# Substitutions in a minibinder against a peptidoglycan-associated protein

The target is a peptidoglycan-associated protein from Gammaproteobacteria. The site is a largely helical surface that mixes charged and nonpolar side chains.

Target sequence: MFNRFHLLVRASLLTGLFVLLGNLSGCASDAEIAAANGEQGATPAAGTTSGEGASATGIAIDSRWAGRPIAEILSDSSSPLFQRVFYFGFDESSINPEDREALTQHSEFLLSHPELTVTIEGHADERGSREYNLALGERRAKGVERLFSLLGVAKSQQEVVSFGEERPTALDHDESAWRFNRRVELLYSGY

Starting binder, 63 residues: LERLRKRLKKRRALRMFRRMMRRGKTEEARREFVRRMVDFAVDNDLDDDDADELRDIYMEYRR

Structure prediction before any mutation:
């Protein structure tokens, strides 16, 4: 029973999230399109010779990401980097075991791209005081920051922000919404 | 007492990680090393000082 509920909820969450990022029209859709899509960053010039700009940087880049525009990498729905929202249980700030591999991949991505920064946004559901939830969001975000630092990501590439309960993803007043609000979001910049 | 138990658990984990370093560096071994290190750090809520030792071992392992 618990596993079936957990599986259904997570499938809904991931589908809803990935539909926003990767499949809004259900037909190779515009969802990965526009602003978040690396298409505009990926086509800086149709004549960009592969490797001339990238080779000139001389940075050792993981072969999975070599030569690919950042926006394209981040919009690749087959990649662990596509998961940029990580959920928490009530009053918990510990990273779930199932999320740790994706966060490890994010750390490797950041190491390969020293020009990038990530904003680690902590969030909580509405239960409790505003001040309590601000601190809880910060603990969640700092947990992720610590994981990245453990894996060698420099502090200069990371920024922690807590919004507490003030930026809900879902607005209902029960567990069906609160589970989506107990989260950390990763927001990349510098590309 | 709780601090002492936590320090002993950390020392045990550090010995295990150093032993894993000596076994080999296949990609499979590296992923297992990272997985165990991350699990240990998160499950035990290591602070920055405790995590620094693990990071040093990991950075040495990566070289």
């Amino acid at each position: 029973m618990f596993n079936r509920f957990h599986l259904l909820v997570r499938a809904s969450l991931l589908t809803g999230l990935f539909v926003l990022l990767g499949n809004l029209s259900g037909c190779a859709s515009d969802a990965e399109i526009a602003a978040a899509n690396g298409e505009q960053g990926a086509t800086p010039a149709a004549g960009t010779t592969s490797g001339e700009g990238a080779s000139a940087t001389g940075i050792a880049i993981d072969s999975r990401w070599a030569g690919r525009p950042i926006a394209e990498i981040l919009s690749d729905s087959s990649s662990p980097l596509f998961q940029r929202v990580f959920y928490f249980g009530f009053d918990e700030s510990s990273i779930n075991p199932e999320d740790r591999e994706a966060l490890t991949q994010h750390s490797e991505f950041l190491l390969s791209h020293p020009e990038l920064t990530v904003t680690i946004e902590g969030h909580a559901d509405e239960r409790g005081s505003r001040e309590y939830n601000l601190a809880l969001g910060e603990r969640r975000a700092k947990g992720v920051e610590r994981l990245f630092s453990l894996l060698g990501v420099a502090k200069s590439q990371q920024e922690v922000v807590s919004f507490g309960e003030e930026r809900p993803t879902a607005l209902d007043h029960d567990e069906s919404a609160w589970r989506f609000n107990r989260r950390v979001e990763l927001l990349y910049s510098g590309y | 007492l709780e601090r002492l138990r936590k320090r002993l658990k950390k020392r045990r984990a550090l010995r295990m990680f150093r032993r894993m370093m000596r076994r080999g560096k296949t990609e499979e071994a590296r992923r297992e090393f990272v997985r165990r290190m991350v699990d240990f750090a998160v499950d035990n809520d290591l602070d920055d000082d405790d995590a620094d030792e693990l990071r040093d071992i990991y950075m040495e392992y990566r070289r």

The binder meets the site with its second and third helices and the loop between them. Its acidic residues pair with target R100 and R146, while nonpolar ones rest against target I95, L147, L150 and L151.

All structures and outcomes here are computed, not measured, with each effect inferred from how a model rates the interface. Every mutant is compared with the template, the best design up to that point.

## R to F at position 30 and M to L at position 37

Together, these helix 2 substitutions are computed to be favorable. Binder R30 forms a salt bridge with target E108, whereas F30, in a shifted pose, lies against target T57. L37 rests on target L150, as M37 does. Either nonpolar contact could help, but neither substitution is tested alone. This mutant becomes the template.

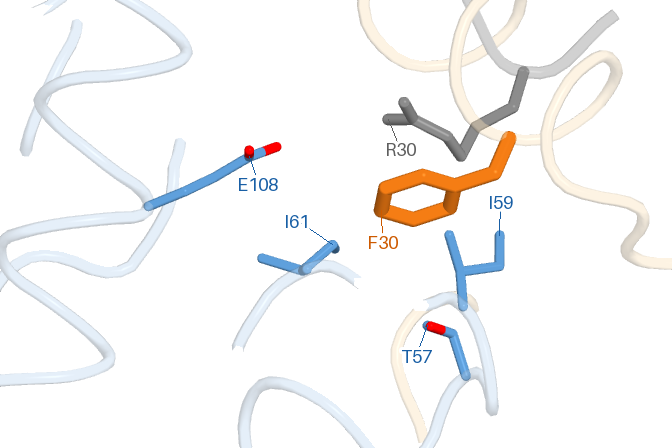
R to F at position 30, with the old side chain gray, the new one orange, and target T57, I59, I61 and E108 blue. Each close-up shows one of several predicted models, with close polar atoms joined by dashes; some don't hold up in repeat predictions, and the text doesn't count them.

## M to Y at position 59

Tyrosine at this helix 3 position is computed to be unfavorable. Binder M59 only grazes target G152, while Y59 presses against it and the pose shifts. A rigid ring may be harder to accommodate here than flexible methionine, so M59 stays.

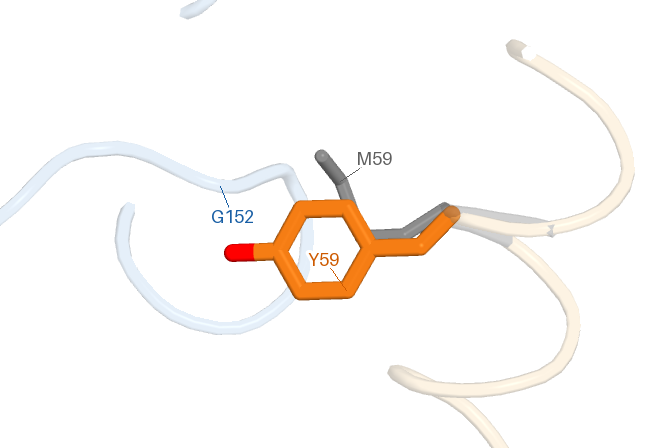
M to Y at position 59, beside target G152.

## A to F at position 51

The computed effect is strongly unfavorable. In helix 3, binder A51 makes slight contact with target L150. F51 reaches target R146, S149 and L150, but the binder adopts a different pose. The original arrangement probably lacks room for the ring, and the template keeps alanine.

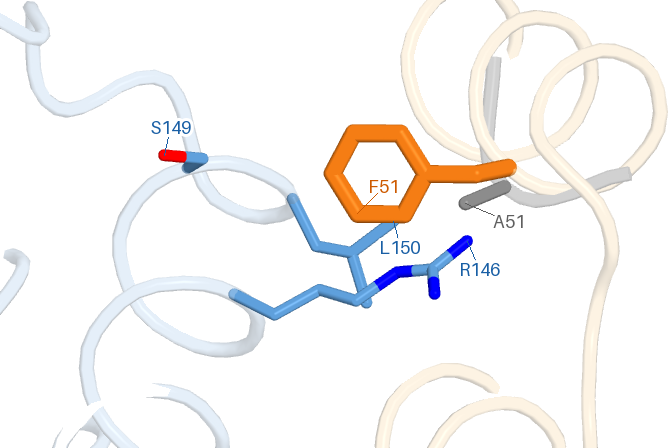
A to F at position 51, with target R146, S149 and L150.

## L to Q at position 46

This loop substitution is computed to be highly unfavorable. Binder L46 brushes target R146, and Q46 has no lasting contact. A new hydrogen bond from binder Y58 to the backbone of target L151 does not compensate. So small a lost contact hardly explains the result; leucine, which is retained, may support the binder's own packing.

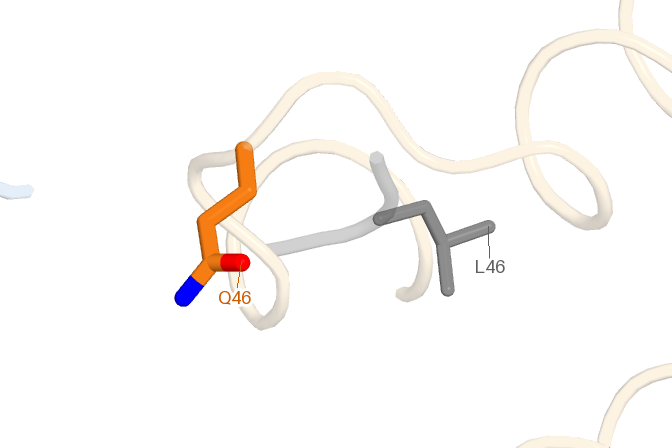
L to Q at position 46, with no target residue near enough to draw.

## R to S at position 63

Serine at the binder's C-terminus is computed to be neutral. A glancing contact between binder R63 and target T57 gives way to an equally light one with target S55. The position appears to contribute little, and the template is unchanged.

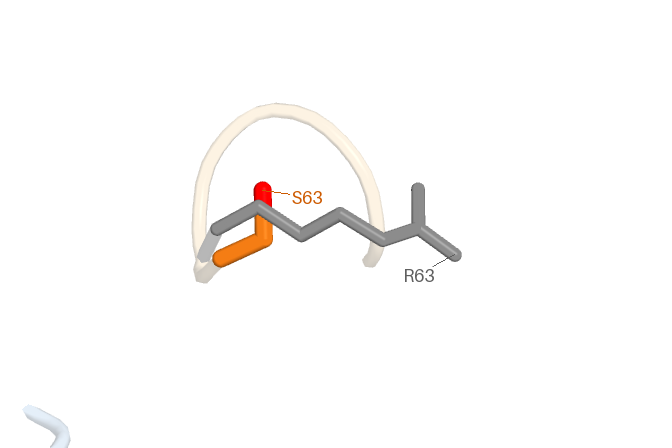
R to S at position 63, with no target residue in range.

## D to V at position 45

The mutant is computed to be unfavorable and is set aside. From the loop, binder D45 forms a salt bridge with target R146. Valine cannot pair with that positive charge and finds no stable contact in exchange, which likely accounts for the loss.

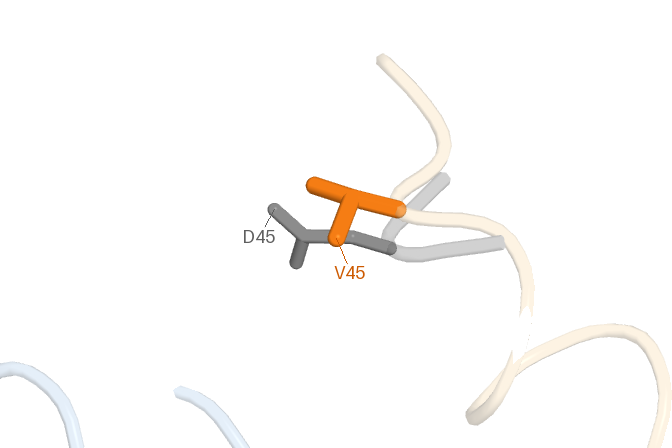
D to V at position 45, shown without nearby target residues.

## V to R at position 34

Arginine here is computed to be favorable. In helix 2, binder V34 only just reaches target T104 and L151. The longer R34 lies against T104 and forms a salt bridge with target E108, the partner that binder R30 had at the start. This combination of reach and complementary charge plausibly explains the gain. R34 joins F30 and L37 in the template.

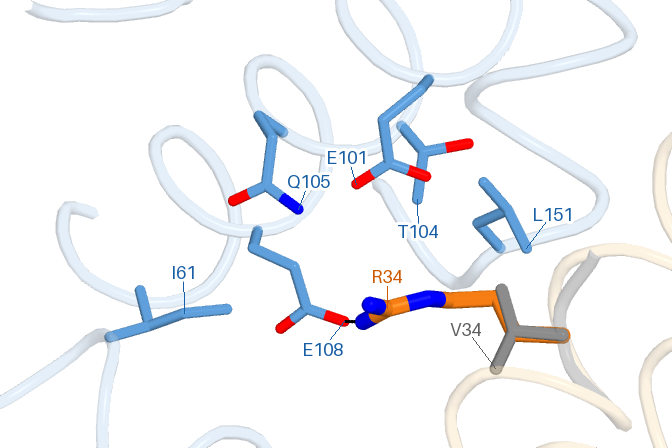
V to R at position 34, with target residues including T104, E108 and L151.

## T to V at position 26

This substitution is computed to be strongly unfavorable, and the model cannot place the mutant reliably. Binder T26 has no consistent target contact, so the interface offers no explanation. It sits just before helix 2, where its hydroxyl could cap the helix by hydrogen bonding to the backbone, which valine cannot do. T26 stays.

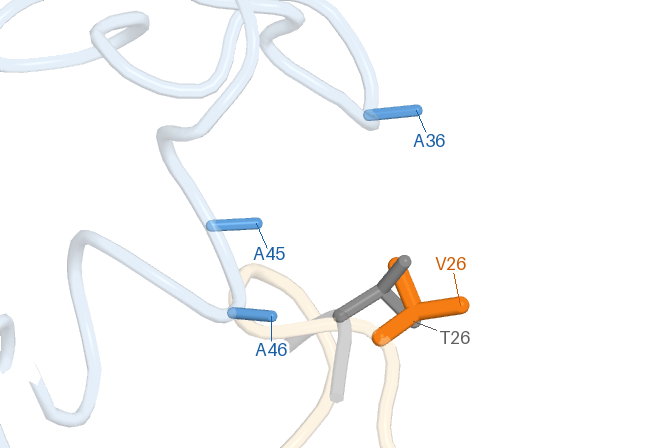
T to V at position 26, overlaid on the template's pose near target A36, A45 and A46.

## L to I at position 46

The computed effect is neutral, so leucine remains. In the current template, the backbone of binder L46 hydrogen bonds to target R146, whereas I46 only skims that residue. Since isoleucine is tolerated and glutamine is not, nonpolar character may matter more here than this hydrogen bond.

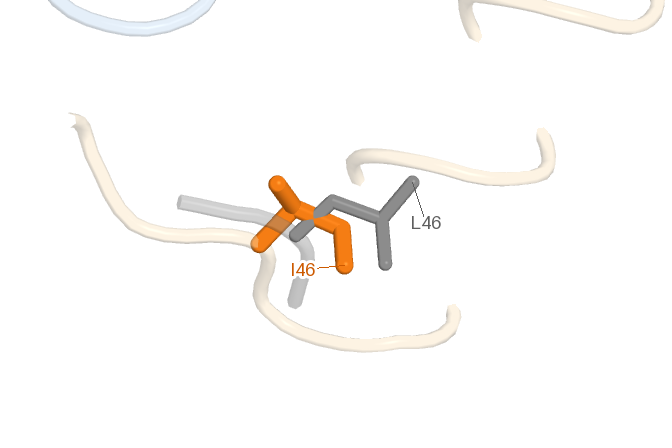
L to I at position 46, with no target residue close enough to show.

## E to P at position 27

Proline is computed to be neither favorable nor unfavorable. Binder E27 has no persistent contact, and P27 settles against target T57 without evident benefit. Proline is often tolerated at the start of a helix, as here in helix 2. It is not carried forward.

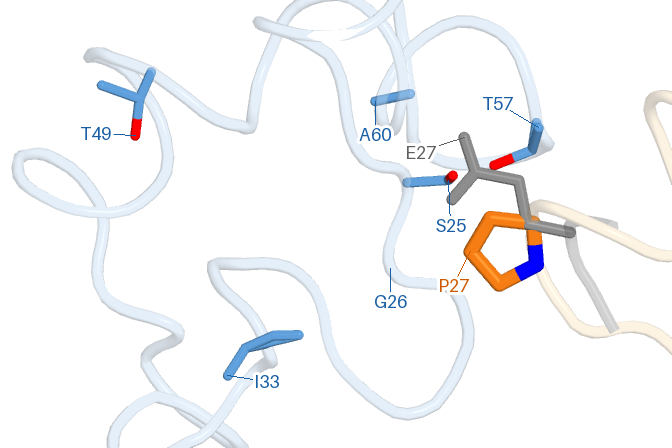
E to P at position 27, with target residues including I33, T49 and T57.

## D to N at position 39

Removing this helix 2 charge is computed to be neutral. The salt bridge from binder D39 to target R100 becomes a hydrogen bond from N39. A polar partner seems sufficient, perhaps because binder D43 also offers R100 a negative charge. The template keeps D39.

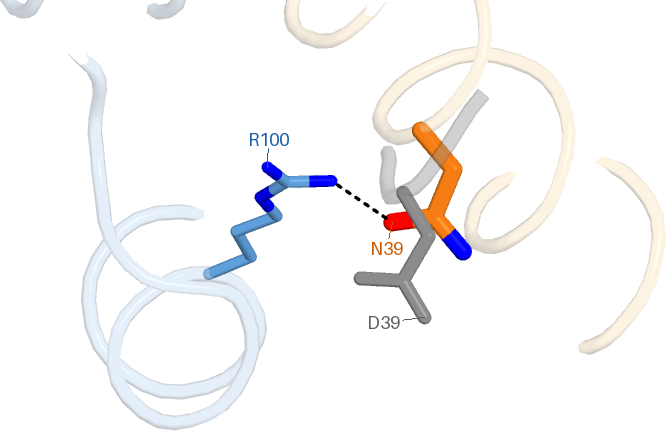
D to N at position 39, beside target R100.

## V to I at position 38

This mutant, too, is computed to be neutral. Binder V38, in helix 2, nestles against target R100, L147 and L151. I38 keeps those contacts and adds target T104, but binder V42 loses touch with target I95. The gain and loss may cancel, and valine stays.

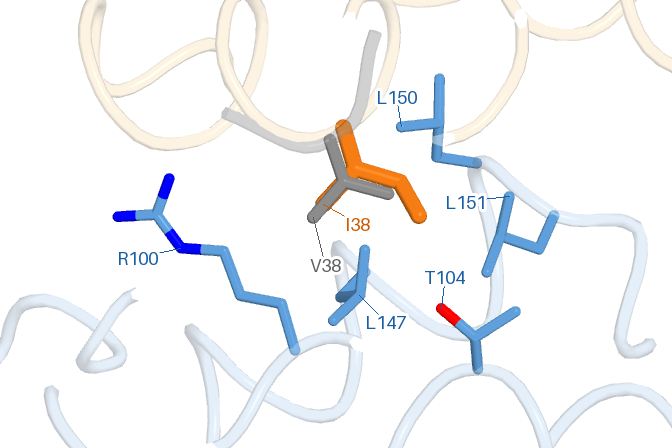
V to I at position 38, among target R100, T104, L147, L150 and L151.

## R to E at position 3 and V to T at position 42

The pair is computed to be unfavorable. Binder position 3, in helix 1, has no regular target contact in either form. In helix 2, T42 lies against target I95 and R100 as V42 does, but the salt bridge from binder D45 to target R146 disappears. A hydroxyl may suit this packing less well than a methyl, although the charge reversal could also contribute. Neither is kept.

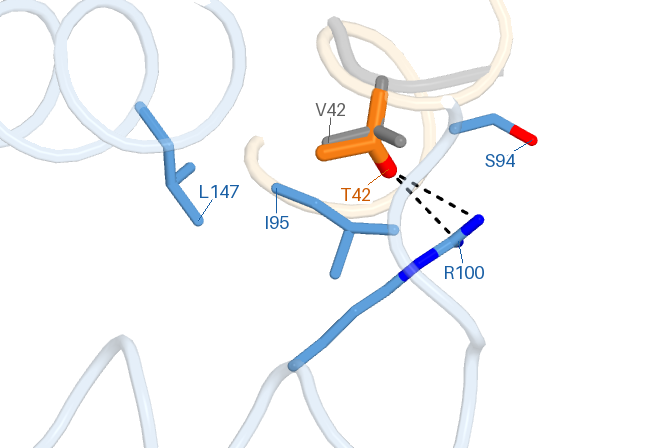
V to T at position 42, with target S94, I95, R100 and L147.

## E to P at position 27 and D to P at position 47

The two prolines are computed to be neutral overall. Neither E27 nor P27 holds a target contact this time. In the loop, P47 gives up the faint contact of binder D47 with target R146, and the backbone hydrogen bond from binder L46 is lost as well. Both interactions appear dispensable, and the template stands.

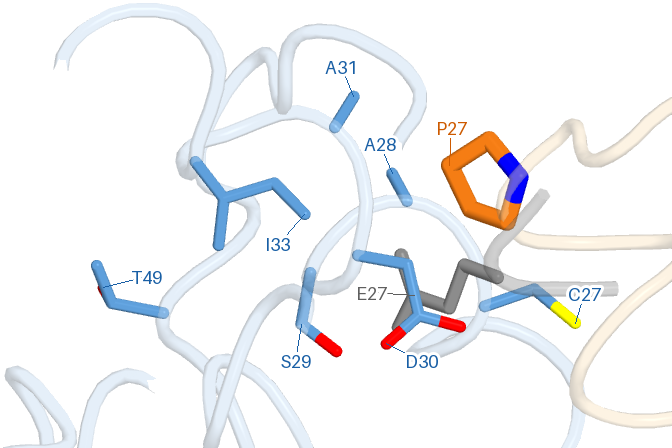
E to P at position 27, near target C27, A28, S29, D30 and A31.

## T to S at position 26

Serine is computed to be neutral and is not adopted. Neither binder residue engages the target consistently. Serine keeps the hydroxyl that valine lacks, which supports the idea of a helix cap without proving it.

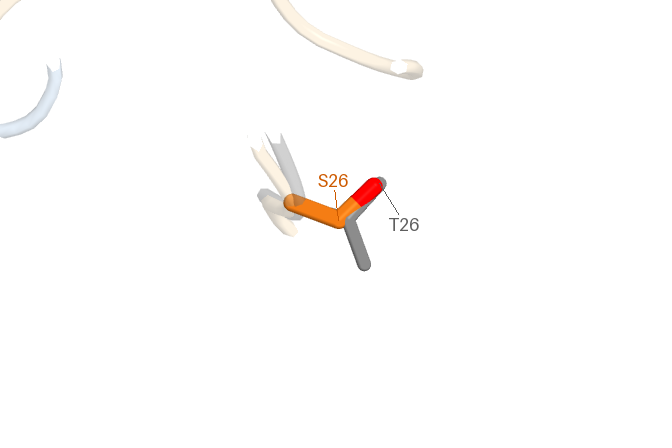
T to S at position 26, with no target residue nearby.

## R to Y at position 34 and D to E at position 45

This combination is computed to be highly unfavorable, with no dependable pose from which to read new contacts. Tyrosine lacks the charge that binder R34 offers target E108. Glutamate keeps the charge that binder D45 offers target R146, but on a longer side chain. Either could be responsible, and both are discarded.

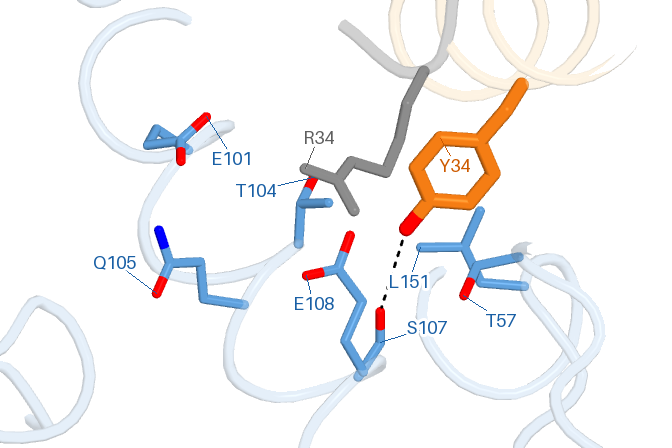
R to Y at position 34, with target residues including T104, E108 and L151.

## V to E at position 42

Glutamate is computed to be strongly unfavorable. Like binder V42, E42 lies against target I95 and R100, but in a different pose and with no salt bridge to the arginine. Placing a charge against nonpolar surface is probably costly, in line with the earlier threonine-containing mutant. V42 is retained.

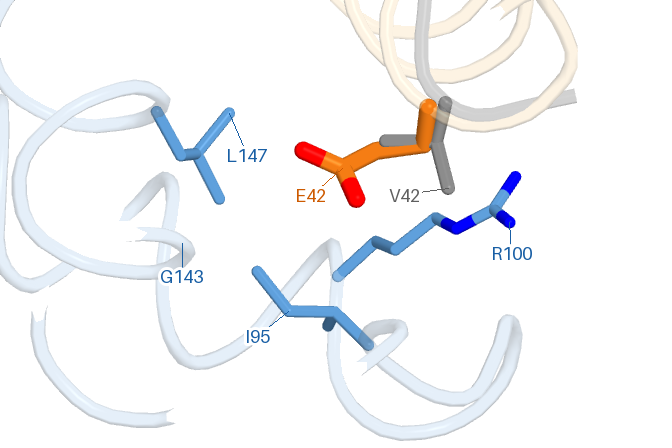
V to E at position 42, with target I95, R100, G143 and L147.

## L to W at position 46 and Y to R at position 58

The computed outcome is strongly unfavorable. Binder W46 preserves the backbone hydrogen bond to target R146. In helix 3, binder Y58 rests on target L151 and hydrogen bonds to target E108; R58 still rests on L151 but bonds to its backbone instead. Binder R62 also loses its salt bridge with E108, while binder L54 gains contact with target L150. Lost E108 contacts or the bulk of tryptophan could explain the result, and neither substitution is kept.

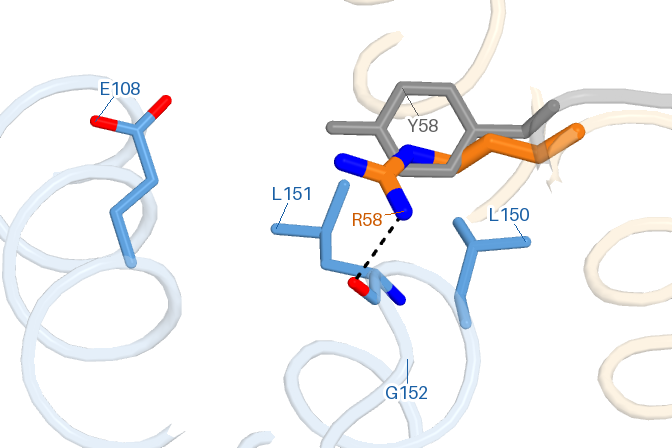
Y to R at position 58, with target E108, L150, L151 and G152.

## The resulting design

The best design carries R to F at position 30, V to R at position 34 and M to L at position 37. It is computed to be far more favorable than the start, with a confidently predicted interface, though F30 is not among its main contacts.

Final binder: LERLRKRLKKRRALRMFRRMMRRGKTEEAFREFRRRLVDFAVDNDLDDDDADELRDIYMEYRR

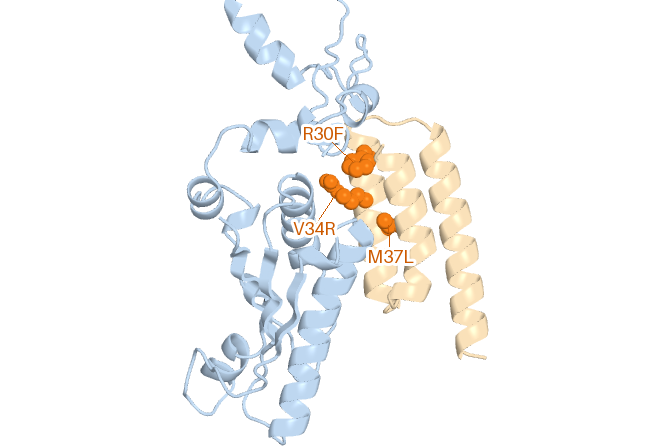
The whole complex, with the target pale blue, the binder pale orange and the substituted side chains as orange spheres.

## What this target wants from a binder

The predictions favor a nonpolar center ringed by complementary charges. Binder L37, V38, V42 and Y58 cover target I95, L147, L150 and L151, with binder R55 against target L150 and binder M59 against target G152. Position 38 accepts valine or isoleucine, and position 42 fares best with valine.

Around this center, binder R34 and R62 supply positive charge to target E108, and binder Y58 adds a hydrogen bond. Binder D39 and D43 face target R100, although asparagine suffices at 39. Binder D45 pairs with target R146, and binder D48 with target K155.

The predictions also favor leucine or isoleucine at binder position 46 and a small hydroxyl side chain at 26, possibly for the binder's own structure. They argue against aromatic rings at 51 and 59, a negative charge at 42, and replacing the acid at 45 with valine. Extra contact alone is no assurance of higher predicted affinity.